# Reading an antibody interface with a PepSY domain

The starting design is an antibody Fv modelled against a PepSY domain-containing protein from Pseudomonadota. Every structure and outcome here is computed, and none is measured.

Target: MQLRHMLLAASTLSLATVAFAGPQCTDTPKTGWLTEEAMKQKIAADGYTIDKFKVTAGNCYEIYGKDKNGQKAEVYFNPVDGNVVKAKQG

Starting design: VH: QVQLVQSGAEVKKPGASVKVSCKAFGYTFTSHEVHWVRQAPGQGLEWVGWIIFVSGYTNYAQKFQGRVTMTRDTSISTAYMELSRLRSDDTAVYYCARPGSYSSGGSLRYYWGQGTMVTVSS VL: DIQMTQSPSSVSASVGDRVTIACRASQSVYNLLNWYQQRPGKAPQLLIYAASRLASGVPSRFSGSGSGTDFTLTINSLQPEDFATYYCQQNLLSKWTFGGGTKLEIK

Computed backbone of the complex, before any changes:
Amino acid sequence: MQLRHMLLAASTLSLATVAFAGPQCTDTPKTGWLTEEAMKQKIAADGYTIDKFKVTAGNCYEIYGKDKNGQKAEVYFNPVDGNVVKAKQG
Amino acid sequence: QVQLVQSGAEVKKPGASVKVSCKAFGYTFTSHEVHWVRQAPGQGLEWVGWIIFVSGYTNYAQKFQGRVTMTRDTSISTAYMELSRLRSDDTAVYYCARPGSYSSGGSLRYYWGQGTMVTVSS
Amino acid sequence: DIQMTQSPSSVSASVGDRVTIACRASQSVYNLLNWYQQRPGKAPQLLIYAASRLASGVPSRFSGSGSGTDFTLTINSLQPEDFATYYCQQNLLSKWTFGGGTKLEIK
């Protein structure tokens, strides 16, 4: 429901804080990010396999996949330097 | 304000083990990469390994495989590095380091502990 | 593993000088190359990331360039606080590797 409250800015000024549904990685425009190709190379080099790759509302690169031990992993990366910001059950 | 504080200096004999701690203040390590880097007196920087704090997922430099163990205690926001079967050439300052979790205006900050001197001598 | 070769190993310069430091990777690291400054007795501090982007609080007299295997750190108009050791570091692999360092000394 957090995103619906954000859309209220179109017609009314609201003091409600907007909460993103995950980590916030950067406020840098996409022109300052690693390309998806470079990011995927780093992820693979770190031993992950990628089942799904996406850009999040918090300006992160996120993967669903497996780590080097074959365990399911959901990992968020800062797209500016490629380092891990959050990992769930990784 | 994130701050990493490491345990104090240690003097060890060859064959012993040492365990260095790195405690985060300002907020928790949670999901972050925590790297360990050492520097022998008058020498360059040498990566030892890393741990993803929440999962305990680790990766070690080949030269330390079998002698290093990295762990963490999530309840006190502390990462640990233990090095066993110490030799005199393990004498170094050991640093913990954490990349920043957020970049603002396209700028990043990495956080480093103050370093822990480990001296291995007969 | 990715080997990082840094040159020169030391440089002697005066306040106001321009200094360049080179770093070569044994294989492409794209733009995933960091530079660190380390003052005597202190932990390293991030200076440049992604080959050319300034870390927080770093003065504009520092700049980085390059991609792939060949990288350069440039310091324009040296200040007294810039006399330190500088390290490059590849960030393609989580297994960081560092260059051997360049000690910048006052002439």
């Amino acid at each position: 429901m957090q995103l619906r409250h954000m859309l209220l800015a179109a017609s009314t000024l609201s003091l409600a804080t907007v909460a993103f549904a995950g980590p916030q990685c950067t406020d840098t425009p996409k022109t300052g990010w690693l390309t998806e190709e470079a990011m995927k190379q780093k992820i693979a080099a770190d031993g992950y396999t990628i089942d799904k790759f996406k850009v999040t509302a918090g300006n992160c690169y996120e993967i669903y996949g497996k780590d080097k031990n074959g365990q399911k992993a959901e990992v968020y990366f800062n797209p500016v330097d490629g380092n891990v910001v959050k990992a769930k059950q990784g | 304000q994130v701050q990493l504080v490491q345990s104090g200096a240690e003097v060890k004999k060859p064959g012993a083990s040492v365990k260095v701690s790195c405690k985060a203040f300002g907020y928790t390590f949670t999901s972050h990469e925590v790297h360990w880097v050492r520097q022998a007196p008058g020498q360059g920087l040498e990566w030892v390994g890393w741990i993803i704090f929440v999962s305990g997922y680790t990766n070690y430099a080949q030269k330390f495989q079998g002698r290093v163990t990295m762990t963490r205690d999530t309840s006190i926001s502390t990462a640990y590095m233990e090095l066993s079967r110490l030799r005199s050439d393990d004498t170094a300052v050991y640093y913990c380091a954490r990349p920043g979790s957020y970049s603002s205006g396209g700028s990043l900050r990495y956080y480093w502990g103050q370093g822990t001197m480990v001296t291995v001598s007969s | 593993d990715i080997q990082m070769t840094q040159s020169p190993s030391s440089v002697s310069a005066s306040v106001g000088d321009r200094v360049t430091i080179a770093c070569r990777a044994s294989q492409s690291v794209y733009n995933l190359l960091n530079w660190y400054q380390q003052r005597p007795g202190k932990a390293p501090q991030l200076l440049i990331y992604a080959a050319s982007r300034l870390a927080s609080g770093v003065p504009s007299r520092f700049s980085g360039s390059g991609s792939g295997t060949d990288f350069t750190l440039t310091i324009n108009s040296l200040q007294p606080e810039d006399f330190a050791t500088y390290y490059c570091q590849q960030n393609l692999l989580s297994k960081w590797t560092f260059g051997g360092g360049t000690k910048l000394e006052i002439k």

Binder residues carry H: (heavy chain) or L: (light chain), and target residues have no prefix. Numbering is sequential along each chain.

The heavy chain's first two binding loops meet the target around Asn83 to Ala87 and at Asp67 and Lys68. Its third loop lies along Gln24 to Asp27 and also reaches Asp81. The light chain covers Leu34 and the helix bearing Gln41, Lys42, Ala45 and Asp46. Each candidate is made from the current lead, initially this design, and compared with it.

## Candidate 1

What happens if we change H: asparagine 59 to glutamate and L: leucine 92 to lysine?

Prediction: The effect is strongly negative. H:Asn59 grazes Lys68 and L:Leu92 rests against Lys42, but the candidate cannot be placed reliably. A lysine beside Lys42 could be repelled, though neither substitution is tested alone.

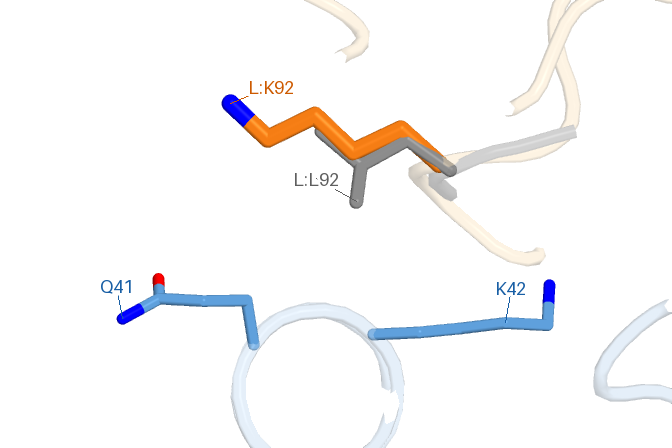
L: leucine 92 to lysine, overlaid on the earlier pose near Gln41 and Lys42, with the old side chain gray, the new orange and target residues blue. Each close-up shows one of several predicted models, with close polar atoms joined by dashes; the discussion ignores those that don't recur across predictions.

## Candidate 2

How does L: serine 94 to histidine fare?

Prediction: It is predicted to bind far worse. L:Ser94 hydrogen-bonds to Asp46 through both backbone and side chain, while the histidine version has no dependable pose. The ring may be too bulky for this spot.

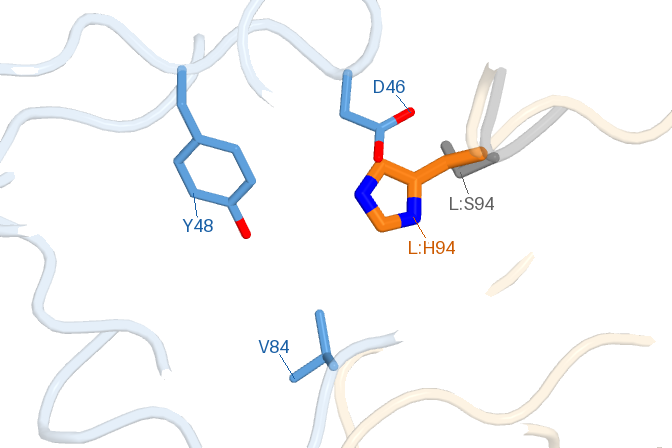
L: serine 94 to histidine, overlaid on the earlier pose near Asp46, Tyr48 and Val84.

## Candidate 3

What about H: serine 31 to aspartate with H: valine 54 to serine?

Prediction: The effect is strongly positive, and this becomes the current lead. H:Asp31 lies against Lys86 as the serine did, now offering an opposite charge. Where valine simply touched Ala87, H:Ser54 hydrogen-bonds to its backbone. Either change, or both, could explain the gain.

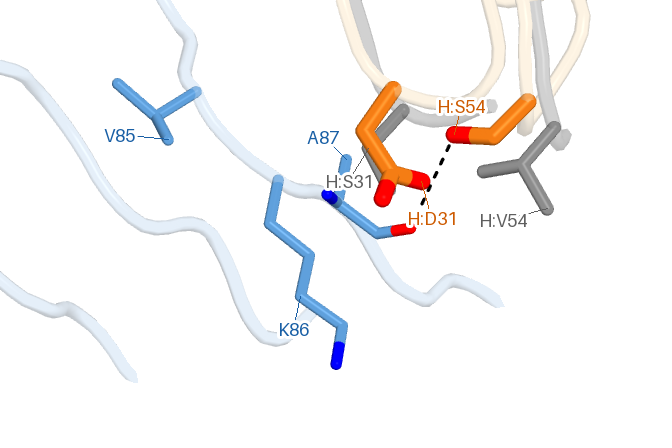
H: serine 31 to aspartate and H: valine 54 to serine, with Val85, Lys86 and Ala87.

## Candidate 4

What follows from L: tyrosine 30 to asparagine?

Prediction: Binding is expected to be much worse. In the current lead, L:Tyr30 leans on Ala38 and hydrogen-bonds to Gln41; with asparagine, the binder's placement is uncertain. The amide can form hydrogen bonds but probably lacks the ring's reach and surface.

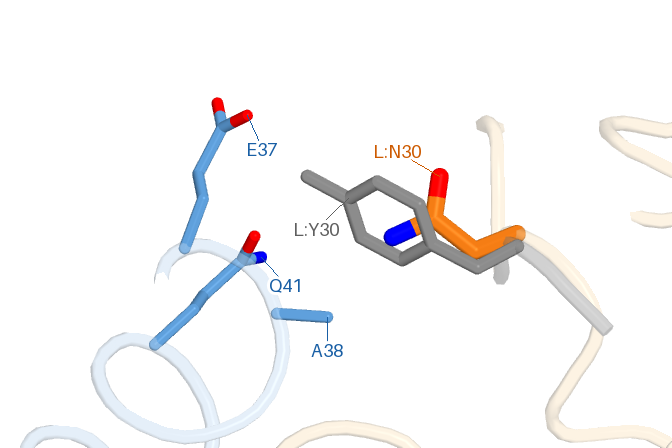
L: tyrosine 30 to asparagine, overlaid on the earlier pose near Glu37, Ala38 and Gln41.

## Candidate 5

Suppose we combine H: aspartate 31 to serine with L: serine 94 to leucine?

Prediction: The pair is strongly deleterious. The original residues meet Lys86 and Asp46 respectively, and no trustworthy pose emerges for their replacements. Leucine, like histidine, may crowd position L:94, but the lost charge at H:31 could also contribute.

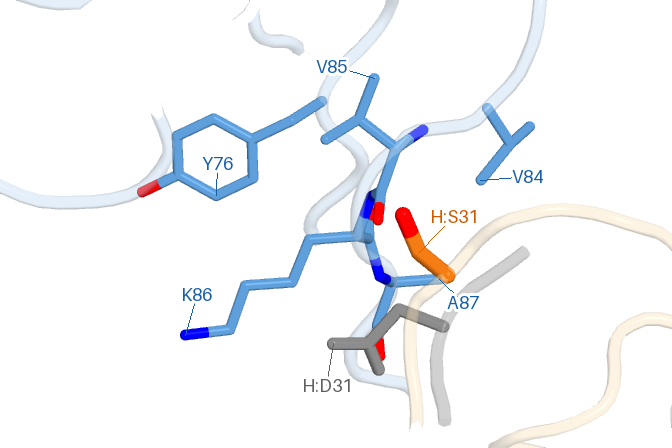
H: aspartate 31 to serine, overlaid on the earlier pose near Val85, Lys86 and Ala87.

## Candidate 6

What do H: leucine 108 to proline and H: tyrosine 110 to arginine do together?

Prediction: They are about neutral and are not kept. H:Leu108 touches Asp81 and H:Tyr110 hydrogen-bonds to Asn83, whereas neither replacement holds a steady contact. H:Asp31 also leaves Lys86, and L:Asn91 loses its bond to Asp81. However, H:His32 gains packing and a hydrogen bond at Val85, which may compensate.

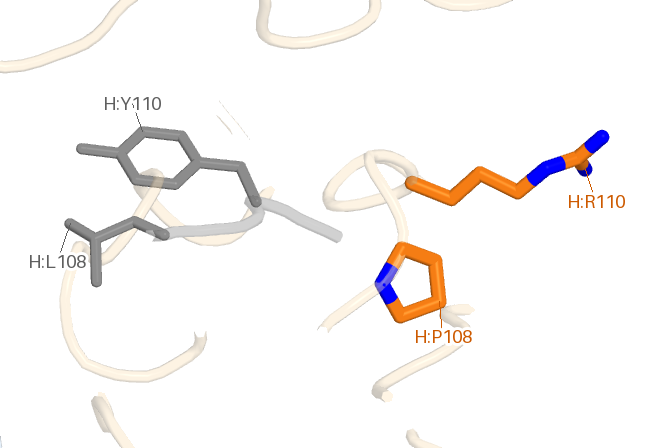
H: leucine 108 to proline and H: tyrosine 110 to arginine, with the old binder overlaid on the new pose.

## Candidate 7

Where does H: aspartate 31 to serine with H: glutamate 33 to arginine take us?

Prediction: This candidate is predicted to bind far worse. H:Asp31 meets Lys86, while H:Glu33 fits against Asn83 and Val84 and hydrogen-bonds to the Val84 backbone. The new contacts cannot be assigned with confidence. Arginine cannot accept a hydrogen bond as glutamate does, a plausible cause that this pair does not isolate.

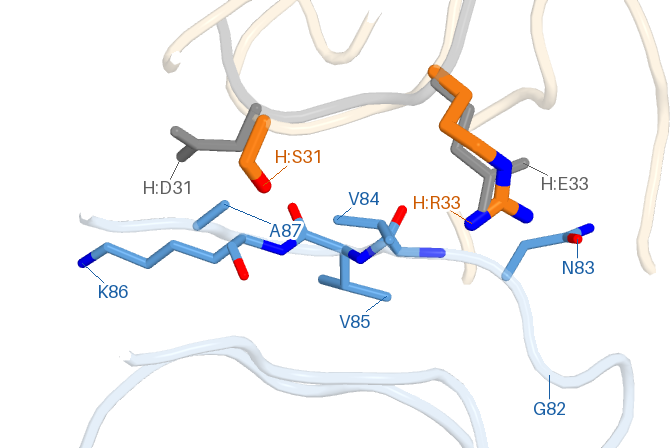
H: aspartate 31 to serine and H: glutamate 33 to arginine, overlaid on the earlier pose along Gly82 to Ala87.

## Candidate 8

How about H: serine 54 to alanine plus L: leucine 32 to proline?

Prediction: The effect is strongly negative. H:Ser54 bonds to the Ala87 backbone and L:Leu32 sits against Leu34 and Asp81; the candidate has no convincing pose. Alanine removes the hydroxyl, and proline may both reduce packing and distort the loop, so either could be responsible.

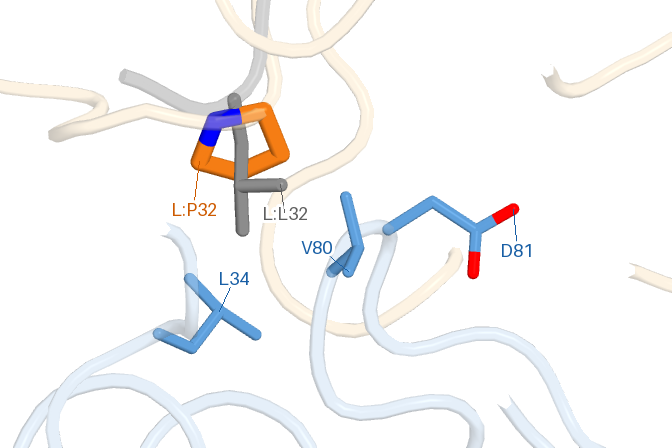
L: leucine 32 to proline, overlaid on the earlier pose near Leu34, Val80 and Asp81.

## Candidate 9

What would you expect from H: isoleucine 52 to tyrosine?

Prediction: It is predicted to bind worse. Isoleucine only brushes Tyr48, Val84 and Ala87, while tyrosine presses on Val84 and Ala87 and bonds to the Ala87 backbone. Yet H:Ser54 loses its own bond there, H:Tyr57 loses its bond to the Asp46 backbone, and H:Glu33 slips off Asn83. The larger ring seems to gain contacts at its neighbours' expense.

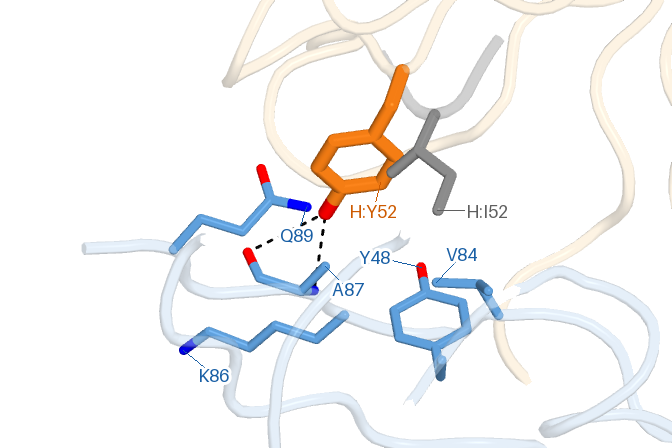
H: isoleucine 52 to tyrosine, with Tyr48, Val84 and Ala87.

## Candidate 10

And if we pair H: aspartate 31 to serine with H: tyrosine 57 to threonine?

Prediction: The combination is deleterious. H:Ser31 still touches Lys86. H:Tyr57 spreads across Asp46, Tyr48, Asp67 and Lys68, whereas threonine only hydrogen-bonds to Gln89, and H:Asn59 loses its bond to Lys68. Losing that broad aromatic surface probably matters, although the change at H:31 may share the cost.

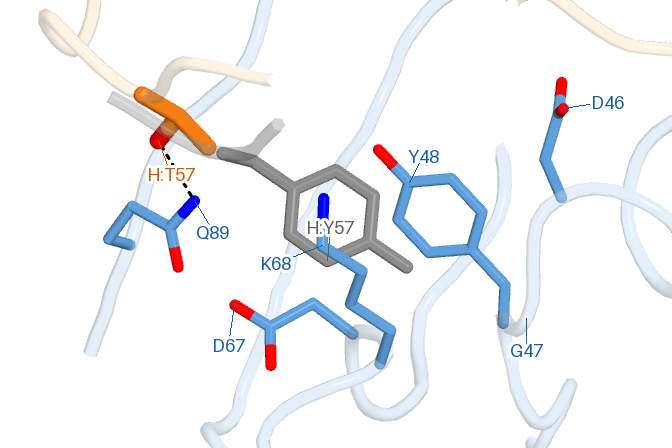
H: tyrosine 57 to threonine, with Asp46, Tyr48, Asp67, Lys68 and Gln89.

## Candidate 11

What is the effect of L: leucine 32 to glutamate?

Prediction: Modelled binding is far worse. Leucine contacts Leu34 and Asp81, and with glutamate no reliable complex is predicted. As with proline, lost nonpolar packing is a likely cause, here perhaps compounded by repulsion from Asp81.

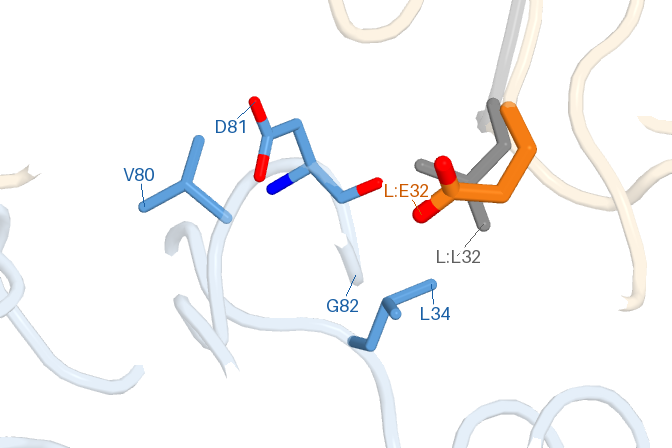
L: leucine 32 to glutamate, overlaid on the earlier pose near Leu34, Val80 and Asp81.

## Candidate 12

How do H: serine 55 to glutamate and H: serine 103 to phenylalanine compare with the current lead?

Prediction: Binding is expected to be about unchanged, and the current lead stays. Position H:55 trades Gln89 for Ala87, and H:Phe103 settles on Thr26 where serine skimmed Asp27. H:Ser54 and H:Tyr57 lose their bonds to the target backbone, while H:Tyr110 gains one to Asp81. Gains and losses appear to cancel.

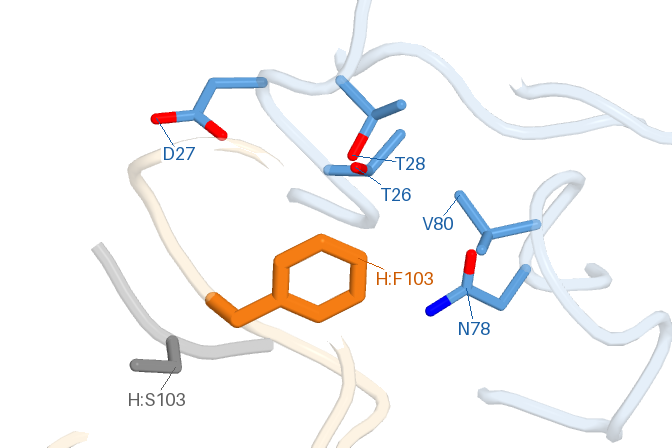
H: serine 103 to phenylalanine, with Thr26, Asp27 and Thr28.

## Candidate 13

What comes of H: glycine 105 to alanine with L: leucine 92 to threonine?

Prediction: Together they are strongly deleterious. H:Gly105 lies at the edge of Asp27, and L:Leu92 only skirts Ala38, Gln41 and Lys42. The candidate's pose is uncertain, and such light contacts do not explain so large a loss.

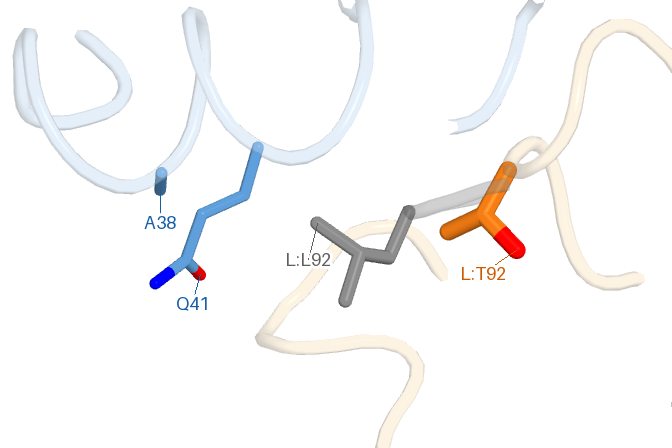
L: leucine 92 to threonine, with Ala38 and Gln41.

## Candidate 14

What does H: asparagine 59 to lysine do?

Prediction: Its effect is negative. Asparagine hydrogen-bonds to both the Asp46 backbone and Lys68. Lysine keeps the former and adds a salt bridge to Asp46, but H:59, H:Tyr57 and H:Thr58 all lose hold of Lys68. Since glutamate also appeared in a poorer candidate, a neutral amide may best suit this spot between opposite charges.

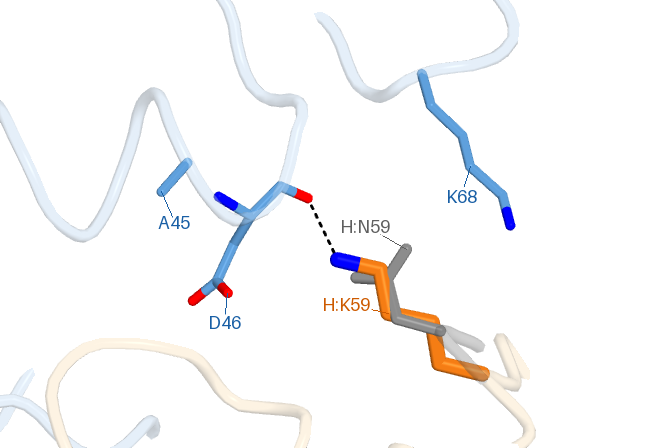
H: asparagine 59 to lysine, with Ala45, Asp46 and Lys68.

## Candidate 15

How does the interface respond to H: glutamate 33 to tryptophan?

Prediction: The candidate is predicted to bind much worse. Tryptophan still touches Val84 but gives up the bond to its backbone and the contact with Asn83. H:Tyr57 also loses its bond to Asp46. Like arginine, tryptophan lacks a side-chain acceptor, which suggests that this position needs one.

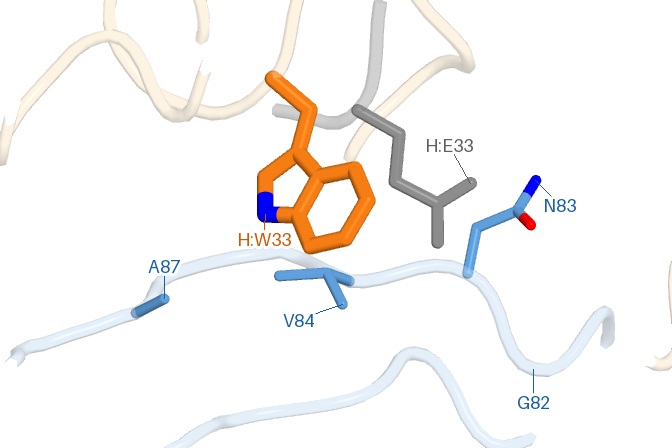
H: glutamate 33 to tryptophan, with Asn83, Val84 and Ala87.

## Candidate 16

What if we make H: glycine 106 to arginine and L: asparagine 91 to tyrosine?

Prediction: The pair is deleterious. Position H:106 stays at the fringe, near Thr28. L:Asn91 hydrogen-bonds to Asn83, to the Asp81 backbone and, through its own backbone, to Lys42, whereas tyrosine merely rests on Asp81. The lost network is a likely cause, though the arginine cannot be excluded.

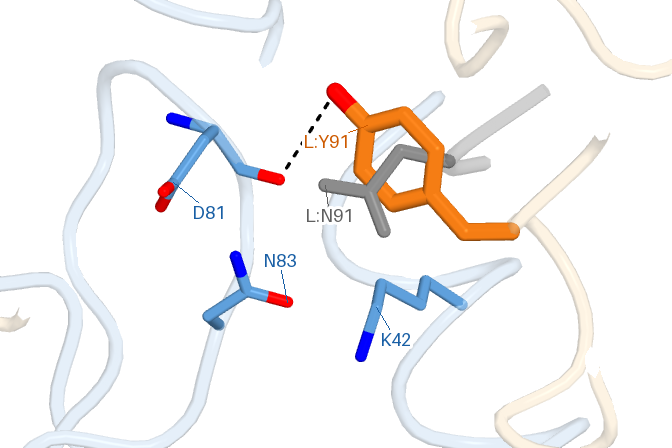
L: asparagine 91 to tyrosine, with Lys42, Asp81 and Asn83.

## Candidate 17

What should we expect from H: histidine 32 to glycine?

Prediction: It is strongly beneficial and becomes the current lead. Histidine hardly reaches Val85, while H:Gly32 forms a backbone-to-backbone hydrogen bond with it. Removing the side chain may let the loop settle against the target strand. Elsewhere, H:Trp50 meets Val84, L:Tyr49 meets Asp81, and L:Arg53 bonds to the backbone of the target's Gly32. L:Ser94 loses its bond to Asp46, so that bond appears dispensable.

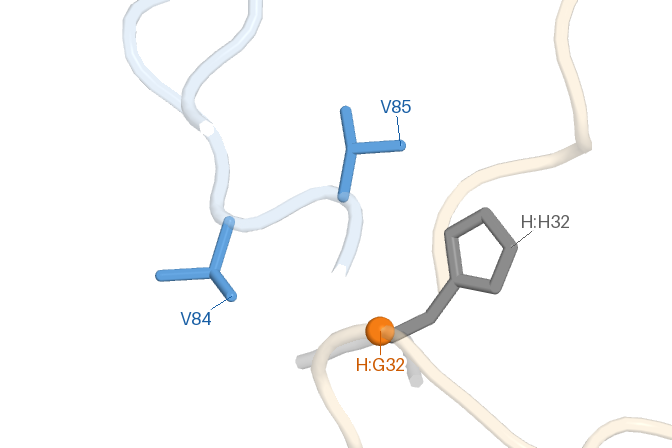
H: histidine 32 to glycine, with Val84 and Val85.

## What the target wants

Candidate 17 is the best of the series and is predicted to bind far better than the start, with a confidently modelled interface. It carries H: serine 31 to aspartate, H: histidine 32 to glycine and H: valine 54 to serine.

Final design: VH: QVQLVQSGAEVKKPGASVKVSCKAFGYTFTDGEVHWVRQAPGQGLEWVGWIIFSSGYTNYAQKFQGRVTMTRDTSISTAYMELSRLRSDDTAVYYCARPGSYSSGGSLRYYWGQGTMVTVSS VL: DIQMTQSPSSVSASVGDRVTIACRASQSVYNLLNWYQQRPGKAPQLLIYAASRLASGVPSRFSGSGSGTDFTLTINSLQPEDFATYYCQQNLLSKWTFGGGTKLEIK

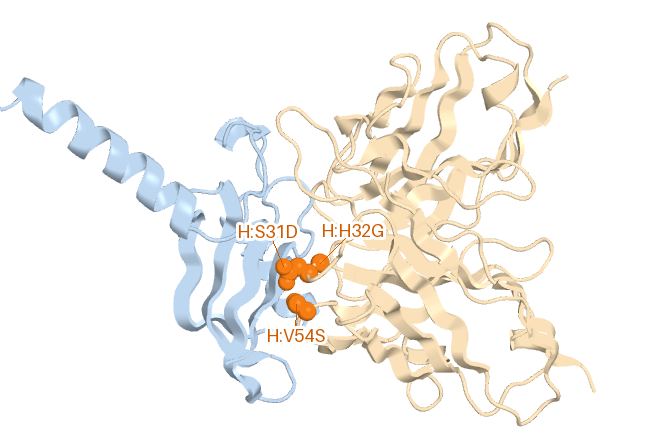
The whole final complex, with the target pale blue, the binder pale orange and side chains that differ from the start as orange spheres.

The predictions favor a close fit to the target backbone from Val84 to Ala87. The clearest support is for glycine at H:32 and glutamate at H:33. Aspartate at H:31, beside Lys86, and a small hydroxyl at H:54 are favored as a pair.

Around this core, they favor tyrosine at L:30 against the helix, nonpolar leucine at L:32 against Leu34, and a neutral amide at H:59 between Asp46 and Lys68. Paired substitutions suggest, less firmly, keeping an aromatic ring at H:57, asparagine at L:91 and leucine at L:92. Position L:94 seems to need a small side chain, while H:55, H:103, H:108 and H:110 tolerate the pairs tried.

The predictions disfavor bulky rings at H:33, H:52 and L:94, and charge at L:32 or H:59. Even a new salt bridge or hydrogen bond is best avoided when it costs neighbouring residues their hold on the target.